Reading the interface between a minibinder and an archaeal histone

The target is a histone from Thermoprotei, or possibly one domain of it: MPRKSRTENLSEIPLAPIDRILHKSGAERVSDEAVRRLRDILERIAEEISKRAVDAAKHARRKTIKREDIDFAIREFEHLFPKS

The starting binder has 72 residues: SSSDDNTEAIIRLIEAGYAAADEMIEEILENARENGLDVDEETEEAIAEAAYSIAEAVVEEIIEILEESDDG

Structure prediction before any mutation:
């Protein structure tokens, strides 16, 4: 299950943004639109990652997608990562 | 009250982020299969790691945008 390897400490990852926002007002109006926009953005990113990973494997003439293909595919999104 | 509403809204957003990350993983794996490419366990872990990290980052950006809109 993918949750075991990545989400073993689920509270660590989502709690940092939650804790900071719980002490601020104004989010009571978080709209269904914000949630929909989140899903749309992530869907587009998934499509881009998929395309780049497949292209990388095909250019290498492989029949497998390797970790390095994923690392390459996400480089365009490094600016989204909080740190490093 | 407004504090409770704020907490519920943020929880909804983070839950949506996790659900979207799961969907990202499935889409990437399905696309690889459609292209006749195999994906081993190590690479599946890399896909999951990337999906959750990106989803978390996008959720944080959306929360920051909402904070700027409210503060003015």
């Amino acid at each position: 299950m993918p949750r075991k390897s990545r989400t073993e400490n689920l509270s660590e990852i989502p709690l940092a943004p939650i804790d900071r926002i719980l002490h601020k007002s104004g989010a009571e109006r978080v709209s269904d639109e914000a949630v929909r926009r989140l899903r749309d953005i992530l869907e587009r990113i998934a499509e881009e990652i998929s395309k780049r990973a497949v292209d990388a494997a095909k250019h290498a003439r492989r029949k497998t997608i390797k970790r390095e293909d994923i690392d390459f595919a996400i480089r365009e999104f490094e600016h989204l990562f909080p740190k490093s | 009250s407004s504090s409770d509403d704020n907490t519920e809204a943020i929880i909804r957003l983070i839950e949506a982020g996790y659900a979207a990350a799961d969907e990202m993983i499935e889409e990437i794996l399905e696309n690889a299969r459609e292209n006749g490419l195999d994906v081993d366990e190590e690479t599946e872990e890399a896909i999951a790691e990337a999906a959750y990290s990106i989803a978390e980052a996008v959720v944080e950006e959306i929360i920051e945008i909402l904070e700027e809109s409210d503060d003015g």

The binder lays two helices and their connecting loop along the target. Both helices meet a largely hydrophobic stripe running through the target's V35, L38, L42, A46 and V54, while the loop forms backbone hydrogen bonds with the target's K63 and I65. Every structure and binding effect described here is computed, not measured. Each variant carries replacements in the binder and is compared with the template, the best design up to that point.

How do A16M and E61D alter the interaction with the target? It is predicted to be greatly diminished. In the binder's first helix, A16 only grazes the target's V35 and L38, and the longer methionine presses against V35. Position 61, in the second helix, stays at the fringe of the target's L80. The binder's L66 also loses the target's V30. Methionine may be too bulky here, although the two replacements are not separated.

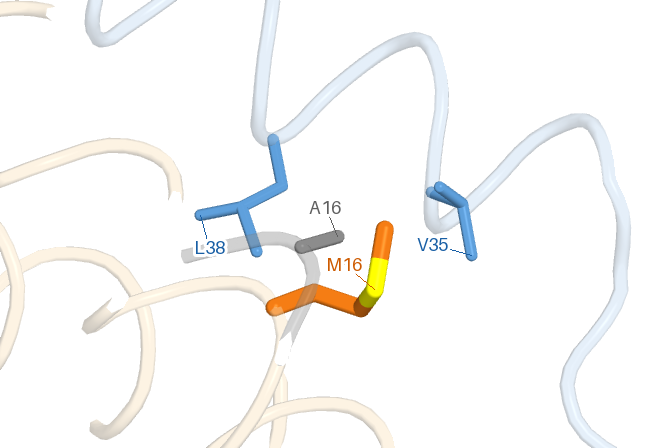
A16M beside the target's V35 and L38, with the old side chain in gray, the new one in orange and target residues in blue. Each close-up shows one of several predicted models, with close polar atoms joined by dashes; the description keeps to bonds found in a majority of the models.

Would D5E, N6L, E56S and E67R be a gain or a loss for binding? A predicted gain. Near the binder's N-terminus, the longer E5 rests on the target's A27, which aspartate only brushed. L6 makes no lasting contact, and neither do positions 56 and 67, before or after. The binder settles differently, giving up the target's V30 but bringing its own A9 against the target's S31, to which its R12 now hydrogen bonds. This seating may explain the gain, though no single replacement can claim it. All four enter the template.

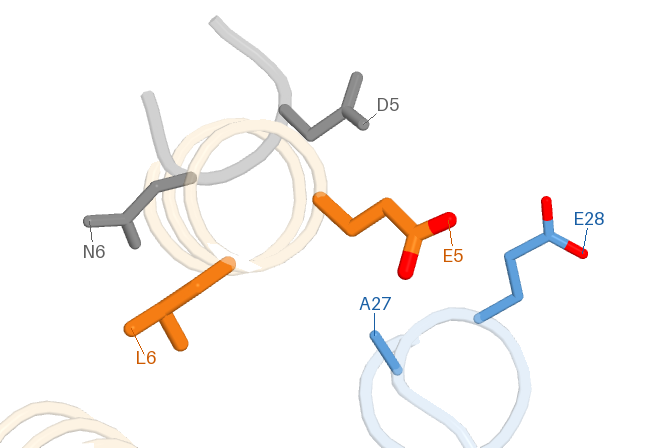
D5E and N6L near the target's A27 and E28, with the old binder laid onto the new pose.

Do E27L and E60G improve, impair or maintain binding? They likely maintain it. The binder's E27 sits near a like charge, the target's E47, and leucine swaps that for contact with the target's A46 and E47. Position 60 stays clear of the target. Relieving repulsion looks attractive, but it brings no net benefit in this pair, so the template stays.

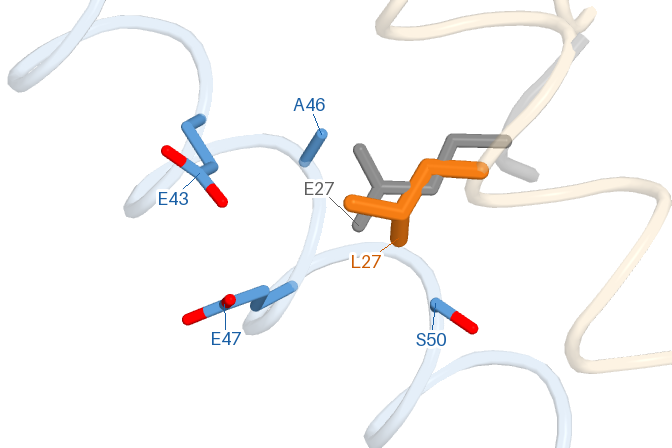
E27L among the target's E43, A46, E47 and S50.

Do A16V, N35R, V59K and E60M make a better or a worse binder? A much worse one, by prediction. The binder's N35, at the end of the first helix, touches the target's V54 and hydrogen bonds to its K58. Arginine keeps only V54, plausibly because it cannot accept that bond and shares lysine's charge. K59 largely withdraws from the target's L38, which suited the hydrophobic valine. V16 still meets the target's V35, M60 meets nothing, and the binder moves.

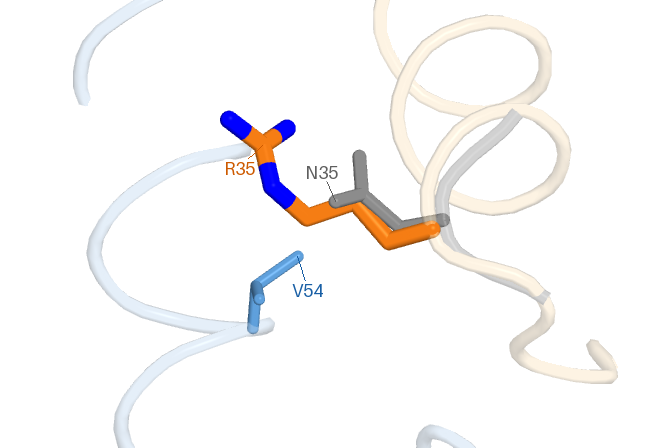
N35R beside the target's V54, with the old binder laid onto the new pose.

Would the binder bind better or worse after S53K and E61R? Neither; predicted binding is similar. In the second helix, lysine gives up serine's contact with the target's F81, while position 61 remains marginal whichever charge it carries. The binder's T43 and A57 lose the target's I70 and L80, respectively. These contacts seem to have some slack, and neither replacement is kept.

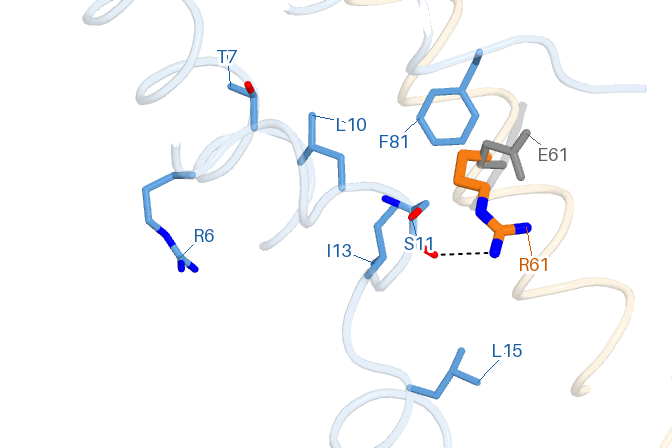
E61R near the target's R6, L10, L15 and F81.

What do E5K, R12N, M24A and E42A do to the interaction? They diminish it in the model. K5 leaves the target's A27. The short, neutral N12 loses arginine's hydrogen bond to the target's S31 and salt bridge with its D32. A24 hardly reaches the target's L42 and A46, against which methionine lay, while A42 trades side-chain contact with the target's R67 for a backbone hydrogen bond. The first helix loosens at several points, so the cost cannot be pinned on one.

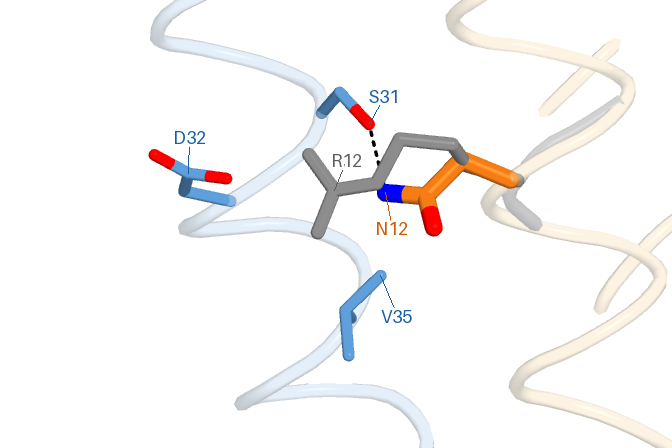
R12N facing the target's S31, D32 and V35.

Are E5R and M24L a gain or a loss? A large predicted loss. R5 lies against the target's S25 instead of A27, and L24 keeps the target's A46 but loses L42. The binder shifts, and its unchanged R12 parts from the target's S31 and D32. Leucine resembles methionine in greasiness, but its branched shape may fit this stripe less well, and the new charge at 5 may contribute.

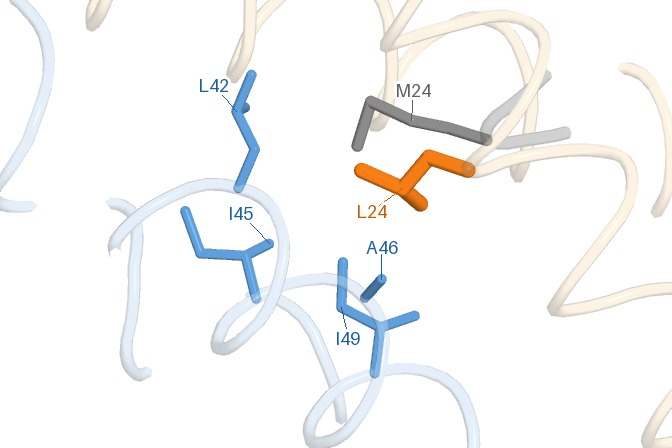
M24L against the target's L42, I45, A46 and I49.

Should we expect A20V, D38S, E60R and I65V to improve, impair or maintain binding? They likely maintain it. V20 adds the target's R39 to an existing contact with L42. In the loop, S38 preserves the backbone pairing with the target's K63 and I65 and adds hydrogen bonds to K63 and T64. R60 skims the target's L80 and P82, and V65 touches its L22 as well as D19. Additional contacts need not mean stronger predicted binding, and the template is unchanged.

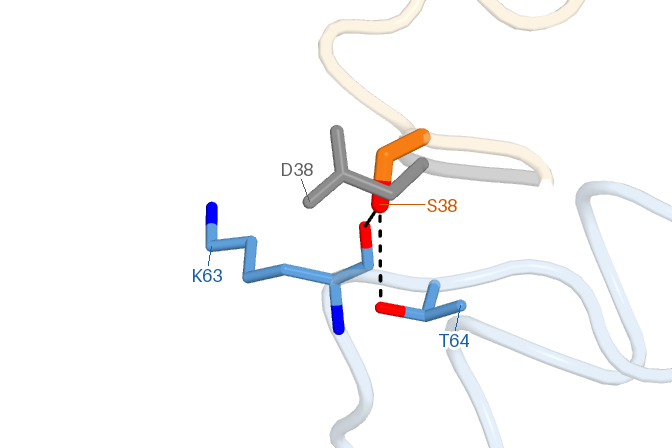
D38S next to the target's K63 and T64.

Is the variant with E23W, A32L, L37D and A46Y a better or a worse binder? It is predicted to be far worse. The loop's L37 nestles among the target's V54, A57, K63 and I65, whereas aspartate retains only I65, as might be expected of a charge in a greasy niche. W23 forfeits a salt bridge with the target's R39. L32 gains contact with the target's S50 and I65, and Y46 hydrogen bonds to its D71, but the binder is displaced and its N35 loses the target's K58.

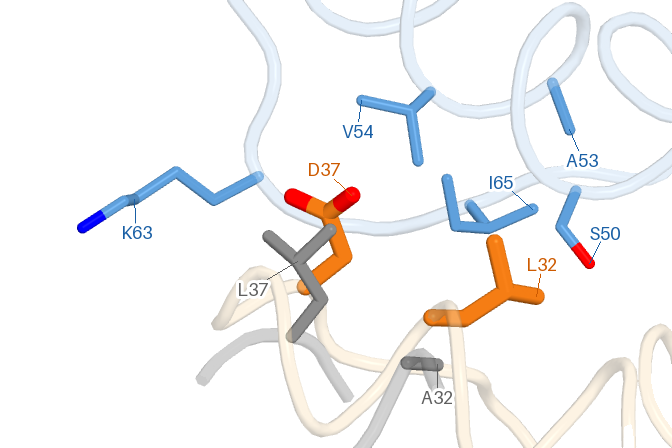
L37D and A32L near the target's S50, V54, K63 and I65, with the old binder laid onto the new pose.

Does the binder hold better or worse with E60D and E61D? About equally, the model suggests. Both keep their charge while shortening. Position 60 remains out of contact, and position 61 loses only faint brushes with the target's R6, L10 and L15. Neither is carried forward, but the tolerance of E61D here points to A16M as the likelier culprit in the earlier pair, albeit on a different template.

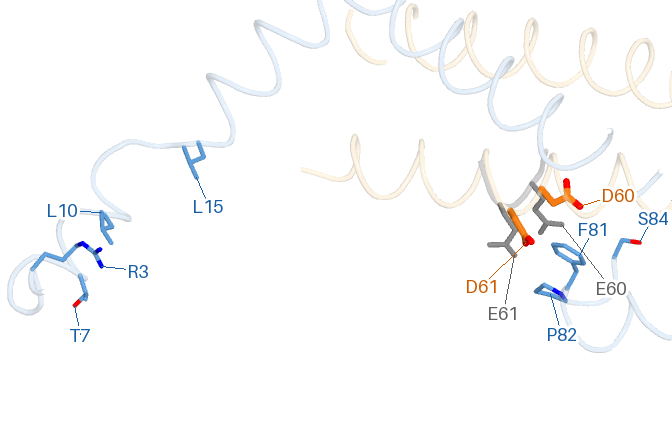
E60D and E61D near the target's L10, L15, F81 and P82.

How is the interaction altered by M24R, N35Y, E42D and E49G? Predicted binding falls sharply, and no reliable complex emerges, so only the old contacts can guide us. R24 would put a charge by the target's L42 and A46, and Y35 replaces the partner of its K58. The binder's E42 and E49 both engage the target's R67, and glycine cannot form the salt bridge that E49 makes.

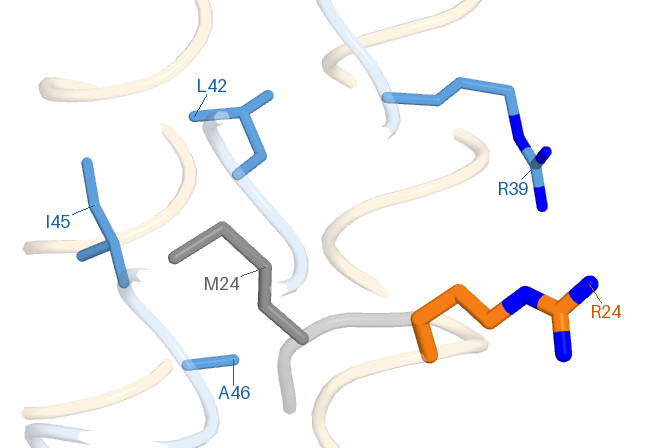
M24R by the target's R39, L42, I45 and A46, with the variant laid onto the template's pose.

Would A16S, N31P, A55V and E60K bring a gain or a loss? A heavy loss in the prediction. S16 slackens the contact with the target's V35. P31 and V55 still reach the target's S50 and L42, respectively, and K60 touches nothing. Yet the binder moves, and its E5, A9 and R12 lose contacts around the target's A27 and S31. Proline lacks the backbone hydrogen that a helix needs, so distortion of the first helix is one possible cause.

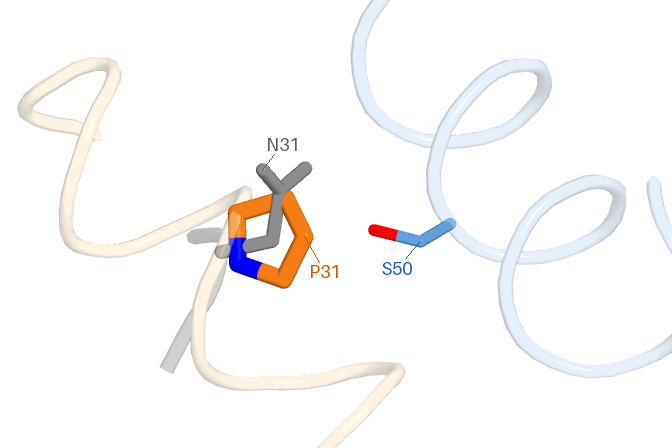
N31P beside the target's S50, with the old binder laid onto the new pose.

Will L13M, A50Y, A55W and E64D improve, impair or maintain binding? They likely impair it severely, and the model cannot place the binder with confidence. In the template, A50 and A55 sit directly against the target's I74 and L42, where large rings probably lack room. M13 also alters a leucine fitted against the target's A34, V35 and L38, while position 64 has no partner to lose.

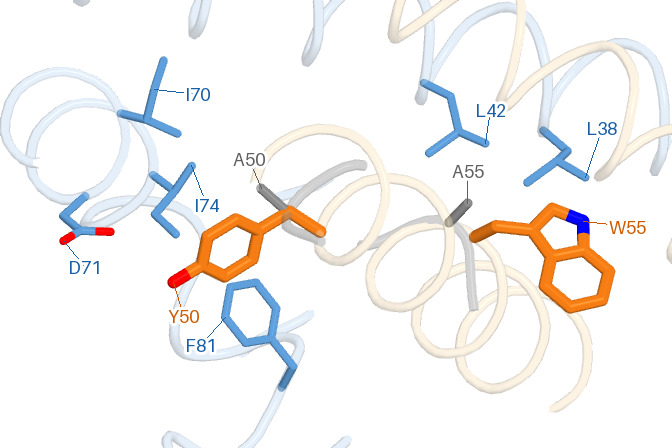
A50Y and A55W near the target's L38, L42, I70 and I74, with the variant laid onto the template's pose.

Do E23M, N35F, D38P and E64S yield a better or a worse binder? A far worse one, as modelled. M23 drops the salt bridge with the target's R39, and F35 keeps the target's V54 but loses K58. P38 touches the target's T64 and still pairs with I65, but the backbone bond to K63 disappears, consistent with proline's missing amide hydrogen. S64 stays out of contact. Hydrophobic side chains seem poor substitutes for these polar links.

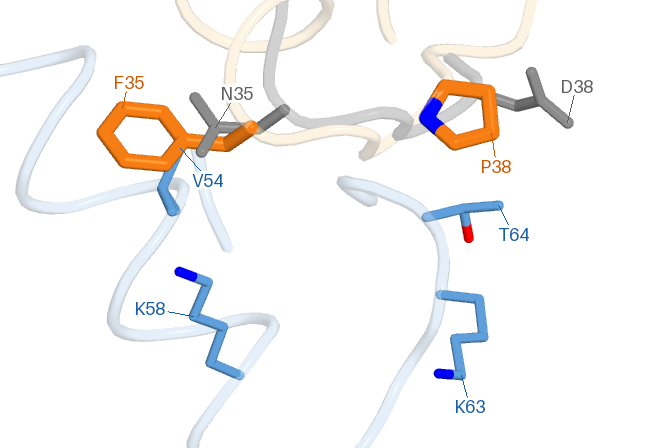
D38P and N35F near the target's V54, K58, K63 and T64.

Would binding be better or worse after M24F, L37E, A55V and S69D? Much worse, apparently, with no dependable arrangement predicted. E37 would bring a charge into the niche by the target's V54 and I65, and D69 another beside its L22. F24 and V55 both add bulk around the target's L42. Any of these could contribute.

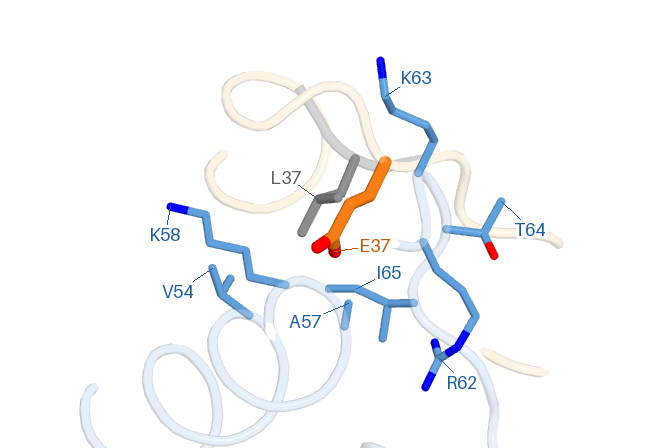
L37E among the target's V54, A57, K63 and I65, with the variant laid onto the template's pose.

What becomes of the interaction with M24T and N31L? It is predicted to be greatly diminished, leaving the binder's position uncertain. Threonine is probably too short to span the target's L42 and A46 as methionine does, and leucine removes a polar group beside the target's S50. Their shares of the loss are unknown.

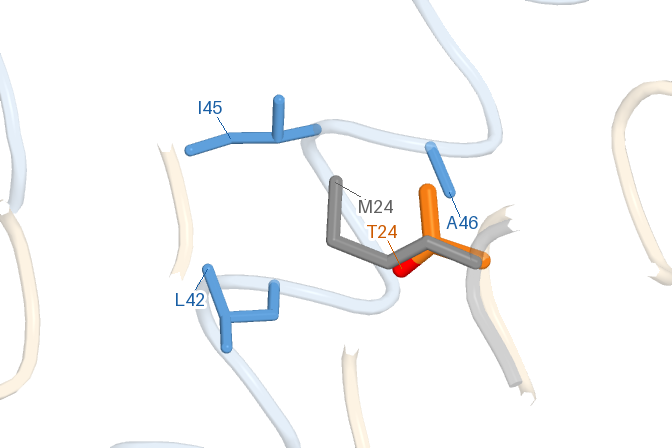
M24T by the target's L42, I45 and A46, with the variant laid onto the template's pose.

Do V39A, I47M, A55I and I65L amount to a gain or a loss? A large computed loss, without a trustworthy complex. All four stay hydrophobic, so shape is the natural suspect. The binder's I47 lies against the target's I70 and its I65 against the target's D19, while its V39 only grazes the target. I55 again enlarges the alanine facing the target's L42, a feature shared with other heavy losses.

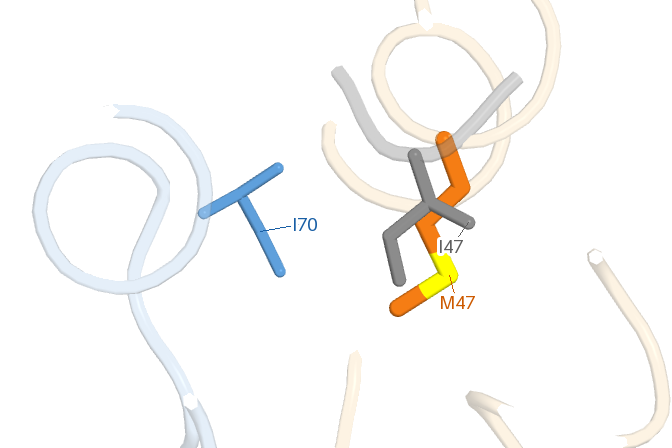
I47M beside the target's I70, with the variant laid onto the template's pose.

Are A20G and A57G expected to improve, impair or maintain binding? They likely improve it. Each removes a methyl group, loosening direct contact with the target's L42 and L80, respectively. Elsewhere, the binder's M24 reaches the target's I45, its S56 meets the target's P82, and its E60 hydrogen bonds to the backbone of the target's K83. Glycine usually destabilizes helices, but here it may let neighbors approach more closely. Since valine was tolerated at 20, simple crowding there is an unlikely explanation. The pair joins the template.

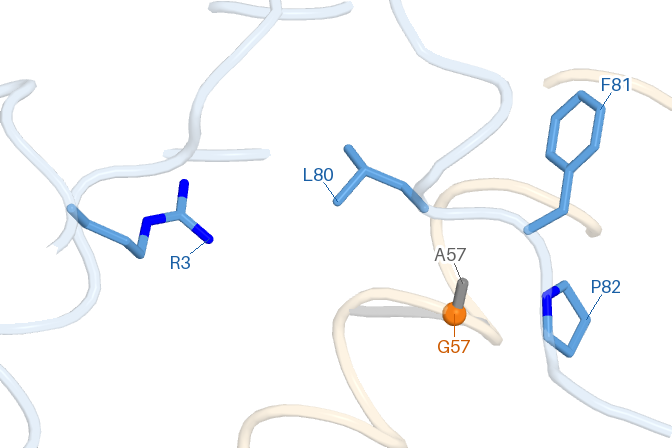
A57G near the target's L80, F81 and P82.

Would R12K, M24Y, I54A and G57D give a better or a worse binder? A far worse one is predicted, with no convincing placement. A54 removes most of a side chain lodged against the target's I45, F77 and F81, and D57 introduces a charge by its L80 and F81. Y24 replaces a flexible chain with a ring, and K12 may not reproduce arginine's bonds to the target's S31 and D32. The template stands.

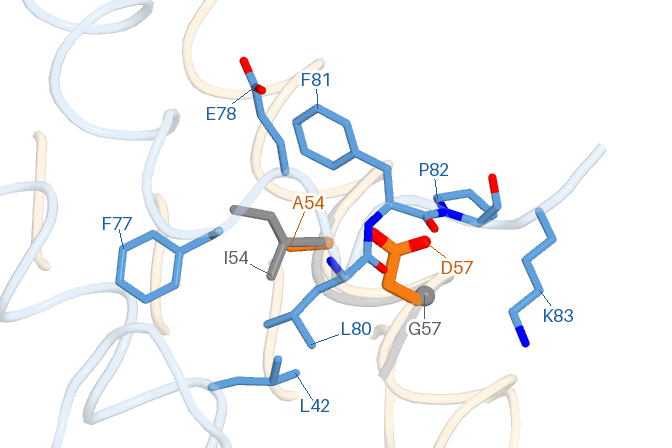
I54A and G57D near the target's L42, F77, L80 and F81, with the variant laid onto the template's pose.

The best design overall carries D5E, N6L, A20G, E56S, A57G and E67R, and is predicted to bind better than the start, with a confidently modelled interface: SSSDELTEAIIRLIEAGYAGADEMIEEILENARENGLDVDEETEEAIAEAAYSIASGVVEEIIEILRESDDG

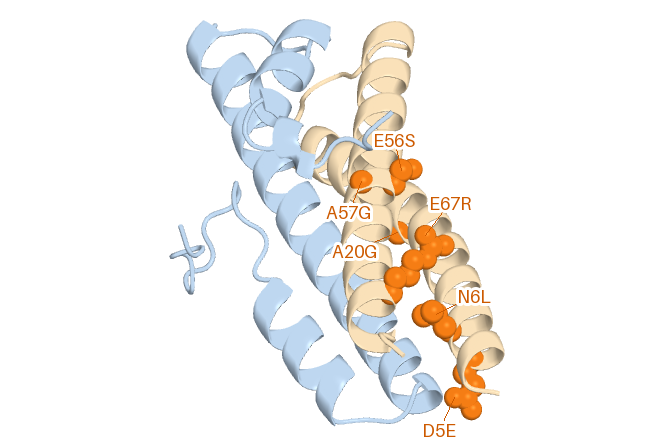
The whole final complex, with the target in pale blue, the binder in pale orange and side chains that differ from the start as orange spheres.

What does this histone want from a binder? The predictions favor well-fitted hydrophobic side chains along its long helix, supplied by the binder's L13, M24, I54, V58 and V59, with L37 filling the niche by the target's V54 and I65. Every variant that replaces M24 fares worse, though none changes it alone. Small residues are favored at binder positions 16, 50 and 55, as is the glycine pair at 20 and 57.

Around this core, the predictions favor keeping the binder's R12 for the target's S31 and D32, E23 for R39, N35 for K58 and E49 for R67, along with the loop's backbone pairing. Binder positions 60 and 61 appear tolerant, at least before the glycines arrive. The things to avoid, inferred from replacements made in groups, are bulk at the close-fitting alanines, charge at 24, 37 or 59, a positive residue at 5, and proline at 31 or 38.